Side-chain replacements in a minibinder against the thioesterase YigI

The target is the medium/long-chain acyl-CoA thioesterase YigI from Burkholderiales: MPEAINYSDTASVADNPSLCHLGIRLEEISEGRAIFSLDVNERHRNRIGSLQGGVIATLLDAACGYAGLYEATGKPLQNAVTVTLTINYLRKASGGTLRAVGTVTKAGRKIYFATSELVNEAGELIATAQGAFMRAVQPGP

The starting binder has 65 residues: GWTLVKSLKDFIKAYRDQVLPDDPDMANLTEESLDGEDLDDFRRAFNLLKQQQGSDEVYVKFHYP

The two are predicted to dock like this:
Amino acid sequence: MPEAINYSDTASVADNPSLCHLGIRLEEISEGRAIFSLDVNERHRNRIGSLQGGVIATLLDAACGYAGLYEATGKPLQNAVTVTLTINYLRKASGGTLRAVGTVTKAGRKIYFATSELVNEAGELIATAQGAFMRAVQPGP
Amino acid sequence: GWTLVKSLKDFIKAYRDQVLPDDPDMANLTEESLDGEDLDDFRRAFNLLKQQQGSDEVYVKFHYP
Repeated sequence: MPEAINYSDTASVADNPSLCHLGIRLEEISEGRAIFSLDVNERHRNRIGSLQGGVIATLLDAACGYAGLYEATGKPLQNAVTVTLTINYLRKASGGTLRAVGTVTKAGRKIYFATSELVNEAGELIATAQGAFMRAVQPGP
Repeated sequence: GWTLVKSLKDFIKAYRDQVLPDDPDMANLTEESLDGEDLDDFRRAFNLLKQQQGSDEVYVKFHYP
């Protein structure tokens, strides 16, 4: 089996302004799998102190999207666009470190399908997502 | 912008034109040029969109995550 590459390089999300602005970090990427984390602070909360649903959606979308973008050494980087993403909001979140885990469920050459789960520090499920993604060639330099 | 996609053929065209506009290997991508597995993936994705929007024709906006 190929070994997973642990990837705590902010450069891998540095060209994604939304993720960078929100403080979302890529923790791990390997074939068919991606893990992101977020330390929740005031900028992520709505007026009543709960984590904004849009932040949850961003985490789940990134986890699904990047899960299909693993690049072995020597291959060009790919990009992807979200075709559809369905989210189930299951539990409130208001603080701590959240982890989003994305998994490819079908890896097509042009389209892939993926799911993701967002969990809190206690391992409790905050939300889930599933979607379809189109592979894109990364723009050249 | 949003693209109205009326058929699987239009969905594949939108991919070719909006997601892969500068890929020379994909410049002539058509429903007929896809192998069966690729075509099934496009059909599945298109069907998910139709189900989500409740329509036989769908609006699509391609955004990078």

The site on YigI is a stretch of sheet exposing Val81, Val83, Ile111, Phe113 and Met134, bordered by positively charged Lys106, Arg109 and Lys110. The binder covers it with two helices, their connecting loop and a C-terminal tail. All structures and binding outcomes here are computational estimates, with nothing measured. Each variant is built on and compared with the working design, the best so far, initially the starting binder.

With Tyr15Phe/Leu34Thr, predicted affinity falls sharply, and no reliable complex emerges. Both original residues touch target Lys110, and Tyr15 also meets target Met134 and hydrogen-bonds to the Arg135 backbone. Losing the tyrosine hydroxyl could be responsible, but so could shortening the leucine.

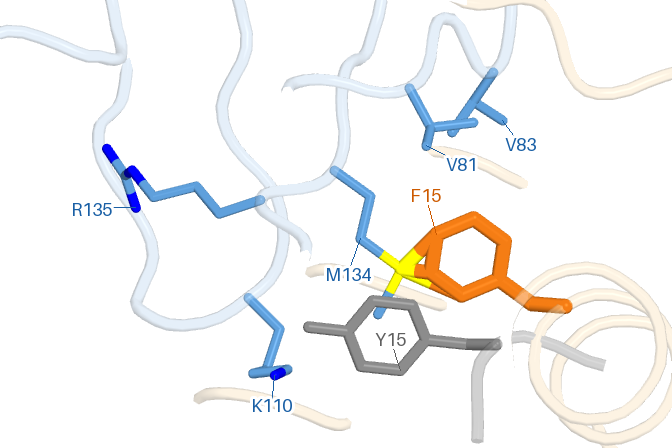
Tyr15Phe, with the old side chain gray, the new one orange, and target residues including Lys110, Met134 and Arg135 blue. Only one of the repeated predictions is pictured each time, with dashes for its possible hydrogen bonds; the text follows the consensus of the predictions, so the two can differ.

Leu29Ala/Arg44Gly reduces predicted binding. Ala29 gives up leucine's contact with target Lys110, and Gly44 only grazes target Phe113, where arginine had rested. Glycine may also loosen the second helix. New salt bridges from binder Asp23 and Asp25 to Lys110 apparently do not compensate.

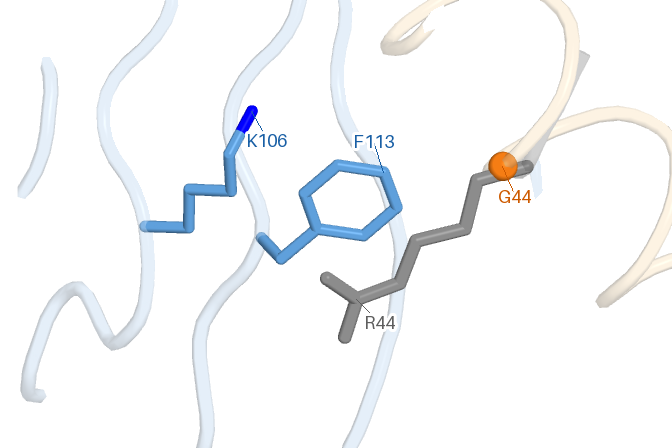
Arg44Gly beside target Lys106 and Phe113.

Pro65Ile leaves predicted binding essentially unchanged. The last residue trades a backbone hydrogen bond to target Asn16 for one to Ala80, and nestles against target Gly65, Tyr66, Leu69 and Ala80. Isoleucine offers the backbone NH that proline lacks, but the added contacts bring no clear benefit, and the variant is set aside.

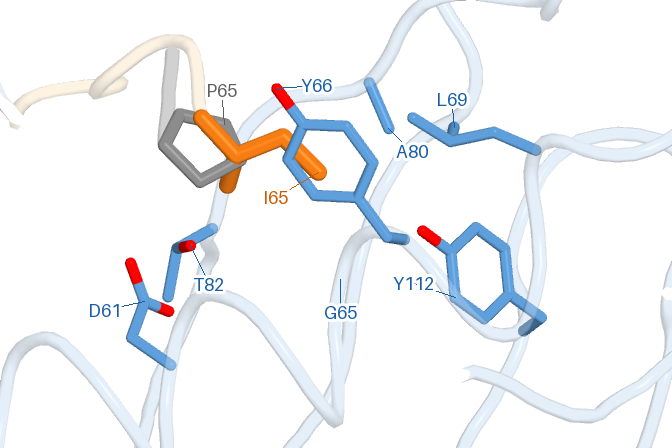
Pro65Ile among target Gly65, Tyr66, Leu69 and Ala80.

After His63Ser, computed binding stays about level. The backbone hydrogen bond to target Thr82 disappears and serine merely brushes Val81, while binder Gln52 gains contact with target Thr84. These shifts may offset each other, and His63 stays.

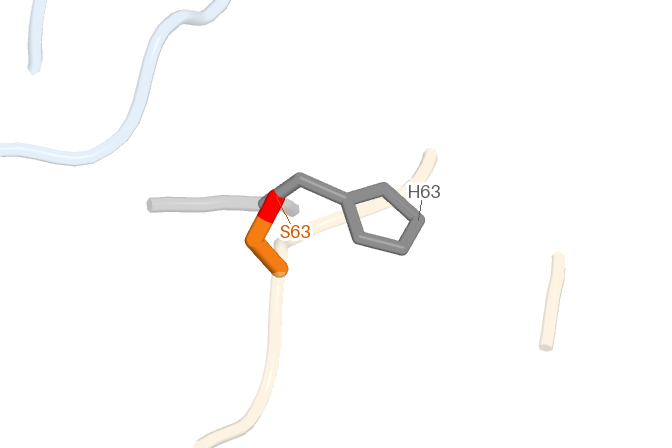
His63Ser, with no target residue near enough to be drawn.

Asp41Ala/Phe62Val brings a large predicted loss, with no dependable placement of the binder. Asp41 had paired with target Lys106 and touched Ile111 and Phe113, while Phe62 had covered target Val81 and Met134. A charge pair and aromatic packing go together, so their costs cannot be separated.

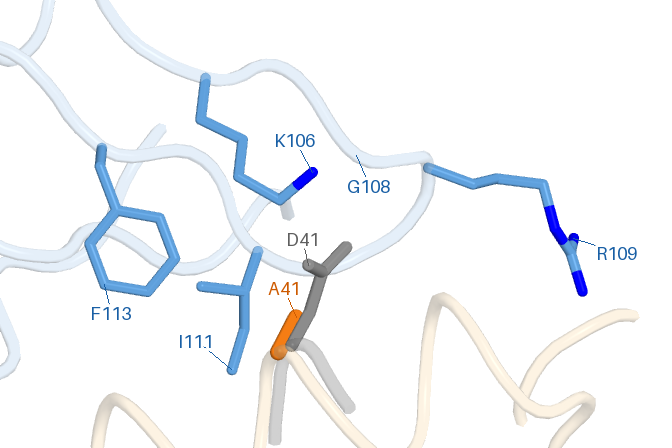
Asp41Ala near target Lys106, Ile111 and Phe113.

Asp38Trp is far inferior by the score. The aspartate had formed salt bridges with target Arg109 and Lys110, whereas the variant has no convincing bound arrangement. A bulky, neutral ring is probably a poor partner for this positive loop.

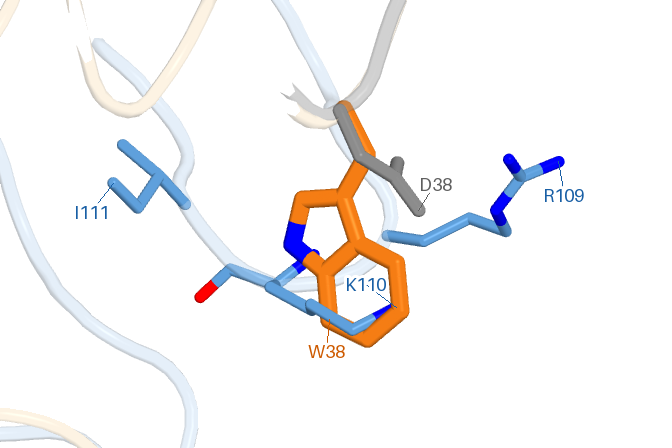
Asp38Trp laid onto the earlier design's pose, beside target Arg109, Lys110 and Ile111.

Computed binding goes down steeply with Ala45Tyr. Alanine in the second helix sits against target Ile111 and Phe113, and with tyrosine the binder's position becomes uncertain. The long, rigid ring and its polar tip likely do not fit this nonpolar space.

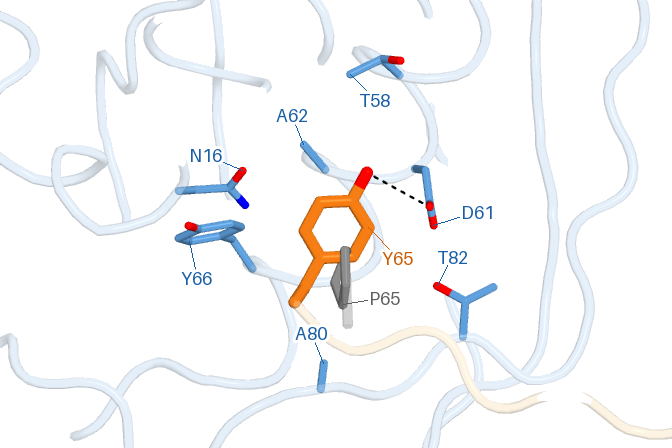
Ala45Tyr facing target Val83, Ile111, Phe113 and Ala132.

Gln52Tyr/Pro65Tyr gives a predicted loss. Tyr52 forfeits glutamine's hydrogen bond to target Thr84 and only skims Thr84 and Thr86. Tyr65 hydrogen-bonds to target Asp61 and the Ala80 backbone, and lies against Ala62 and Tyr66. The cost at binder position 52 may outweigh these additions, though neither replacement is tested alone.

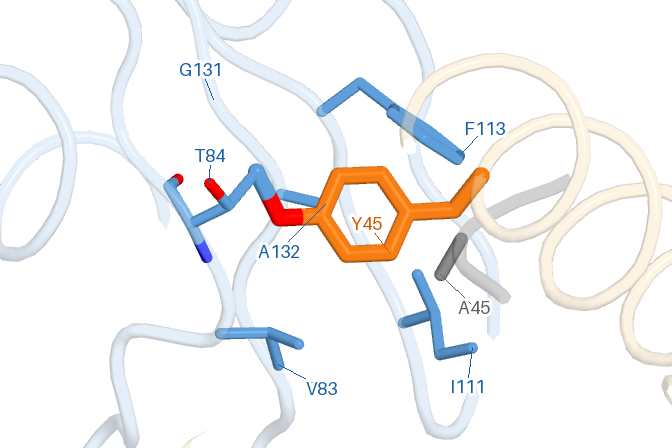
Pro65Tyr with target Asp61, Ala62, Tyr66 and Ala80.

For Phe11Pro/Leu20Phe, predicted binding is greatly reduced, and no trustworthy complex results. Phe11 had rested on target Val83 and Met134, and Leu20 on target Ala136. Proline removes an aromatic contact and probably disrupts the first helix, although the larger Phe20 could contribute too.

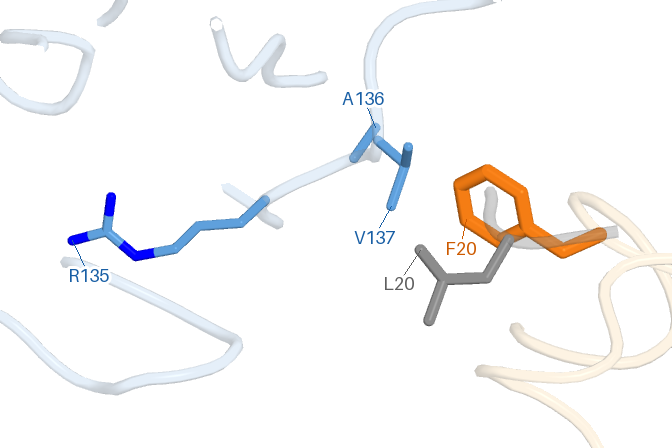
Leu20Phe superimposed on the earlier design's pose, near target Arg135, Ala136 and Val137.

Predicted affinity falls with Asp35Val/Leu49Phe. Val35 cannot keep the salt bridge to target Arg109, and Phe49 reaches only the same target Val83 and Thr84 as leucine. Binder Arg44 also comes close to the like-charged target Lys106. Which change matters is unresolved.

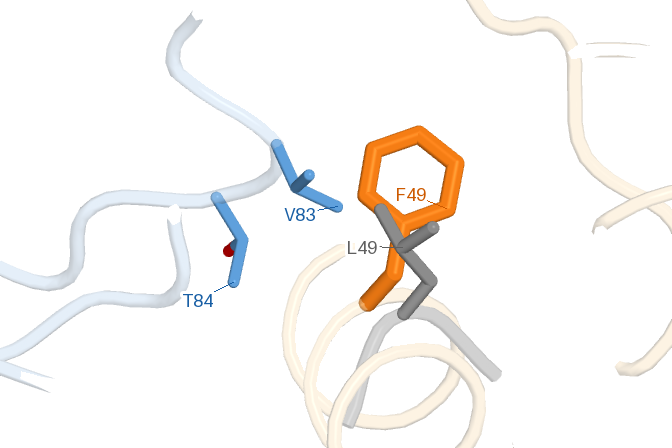
Leu49Phe against target Val83 and Thr84.

Ala45Leu/Pro65Ile improves predicted binding and becomes the working design. Leu45 keeps alanine's contacts with target Ile111 and Phe113 and extends to Val83, Ala132 and Met134. Ile65 again pairs with the target Ala80 backbone, while a few contacts lapse, including binder Met26 with target Lys110. Since Pro65Ile alone made little difference, leucine is the likelier contributor, perhaps filling a space that tyrosine overfills.

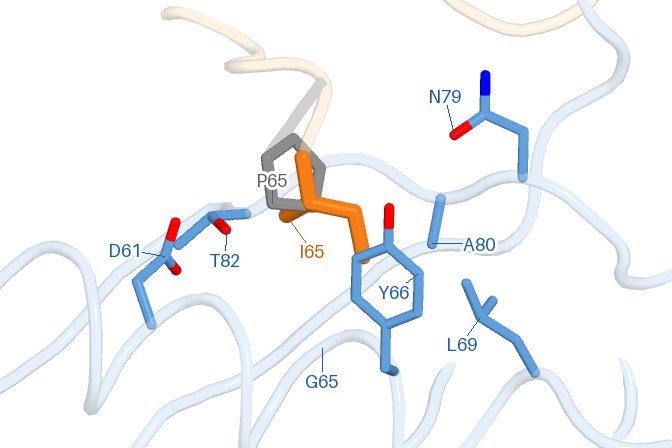
Pro65Ile beside target Gly65, Leu69 and Ala80.

Asp22Asn makes no appreciable difference to computed binding and is not kept. Neither side chain holds a lasting contact with the target, so the charge at this loop position seems dispensable.

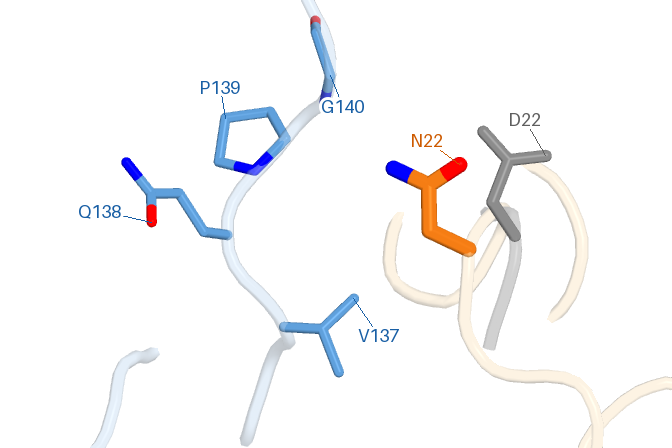
Asp22Asn near target Val137, Gln138 and Pro139.

With Met26Glu, predicted affinity rises, and the replacement is carried forward. Methionine no longer had a stable partner on the target, whereas glutamate forms a salt bridge with Lys110. Binder Asp38 gives up its own bridge to that lysine and settles against target Arg109. Giving each positive residue its own acidic partner may explain the gain.

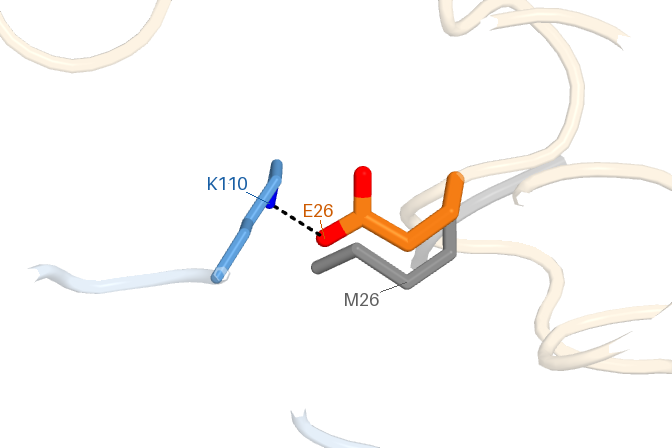
Met26Glu next to target Lys110.

Thr30Asn/His63Ser is superior by the score, so both replacements join the working design. Position 30 has no persistent target contact before or after, and Ser63 retains histidine's backbone hydrogen bond to target Thr82. Nearby, binder Tyr64 picks up target Asn79, and binder Ile65 picks up target Tyr66. The tail may sit better, but the replaced residues' own contacts do not explain the result.

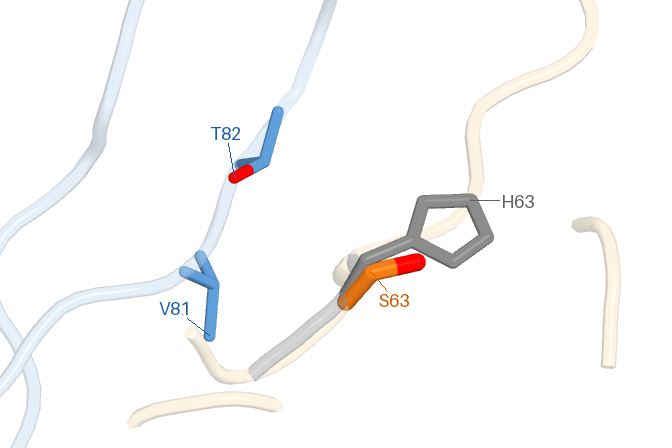
His63Ser alongside target Val81 and Thr82.

Leu45Ala lowers computed binding. Alanine still touches target Ile111 and Phe113 but cannot reach Val83, Ala132 or Met134. Binder Phe11, Asp41 and Leu48 gain contacts, apparently without making up the difference. This reversal isolates the value of Leu45, which stays.

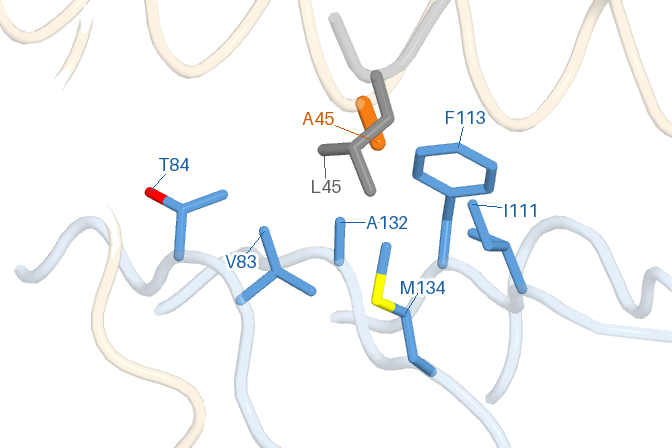
Leu45Ala among target Val83, Ile111, Phe113, Ala132 and Met134.

Predicted binding is about unchanged with Arg16Lys/Asp35Ala, which is not adopted. Position 16 has no regular target partner either way. Ala35 loses the salt bridge to target Arg109, but binder Glu26 now reaches that arginine, suggesting that the loop's acids can cover for one another.

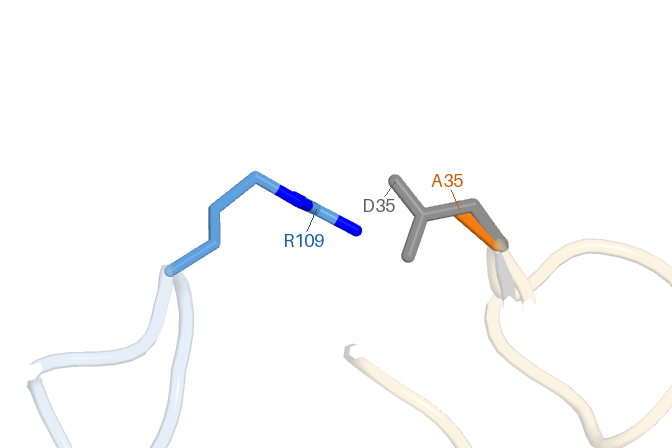
Asp35Ala beside target Arg109.

Leu45Ala/Ser63Phe produces a large predicted loss. Of leucine's target contacts, Ala45 keeps only Phe113. Phe63 preserves the backbone bond to target Thr82, but binder Ile65 loses touch with target Phe133. The drop exceeds that of Leu45Ala alone, suggesting that a bulky ring at position 63 adds a penalty in this setting.

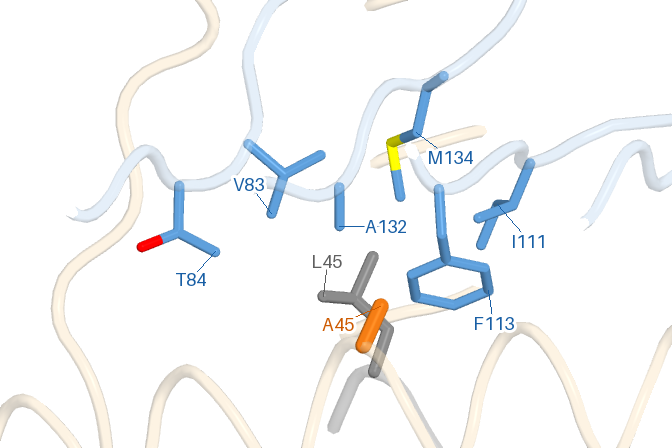
Leu45Ala with target Val83, Ile111, Phe113 and Met134.

The best design overall carries Met26Glu/Thr30Asn/Ala45Leu/His63Ser/Pro65Ile. Its interface is modelled with confidence, and its predicted binding is greatly improved over the start.

Its sequence is: GWTLVKSLKDFIKAYRDQVLPDDPDEANLNEESLDGEDLDDFRRLFNLLKQQQGSDEVYVKFSYI

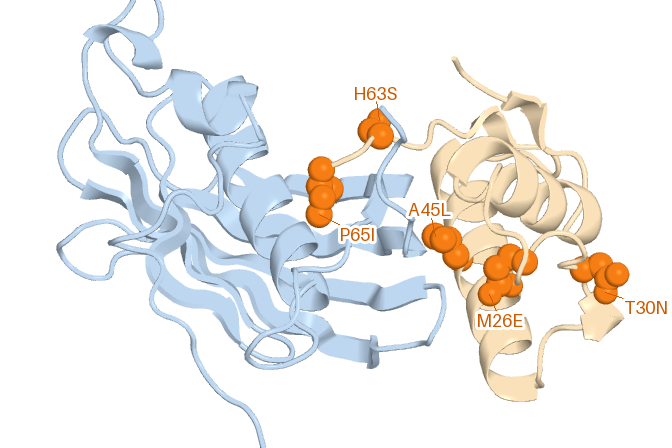
The whole final complex, with the target pale blue, the binder pale orange and side chains that differ from the start as orange spheres.

The predictions favor well-fitted nonpolar side chains over the target's sheet. The clearest case is binder position 45, where leucine does better than alanine and tyrosine does far worse. Binder Phe11, Tyr15, Phe42 and Phe62 gather around target Met134, with Leu49 on target Val83, although none of these is tested alone.

Along the positive rim, the predictions favor acids: binder Glu26 for target Lys110, Asp38 for target Arg109, and Glu37 and Asp41 for target Lys106. Binder Asp35 appears more expendable. In the tail, Ser63 and Ile65 pair through their backbones with target Thr82 and Ala80, though their predicted gains appear only alongside other replacements.

The choices to avoid are large aromatics at binder positions 38 and 45 and probably 63. On the weaker evidence of paired replacements, the predictions also disfavor proline or glycine at contacting helix positions, and trimming side chains that already pack against the sheet.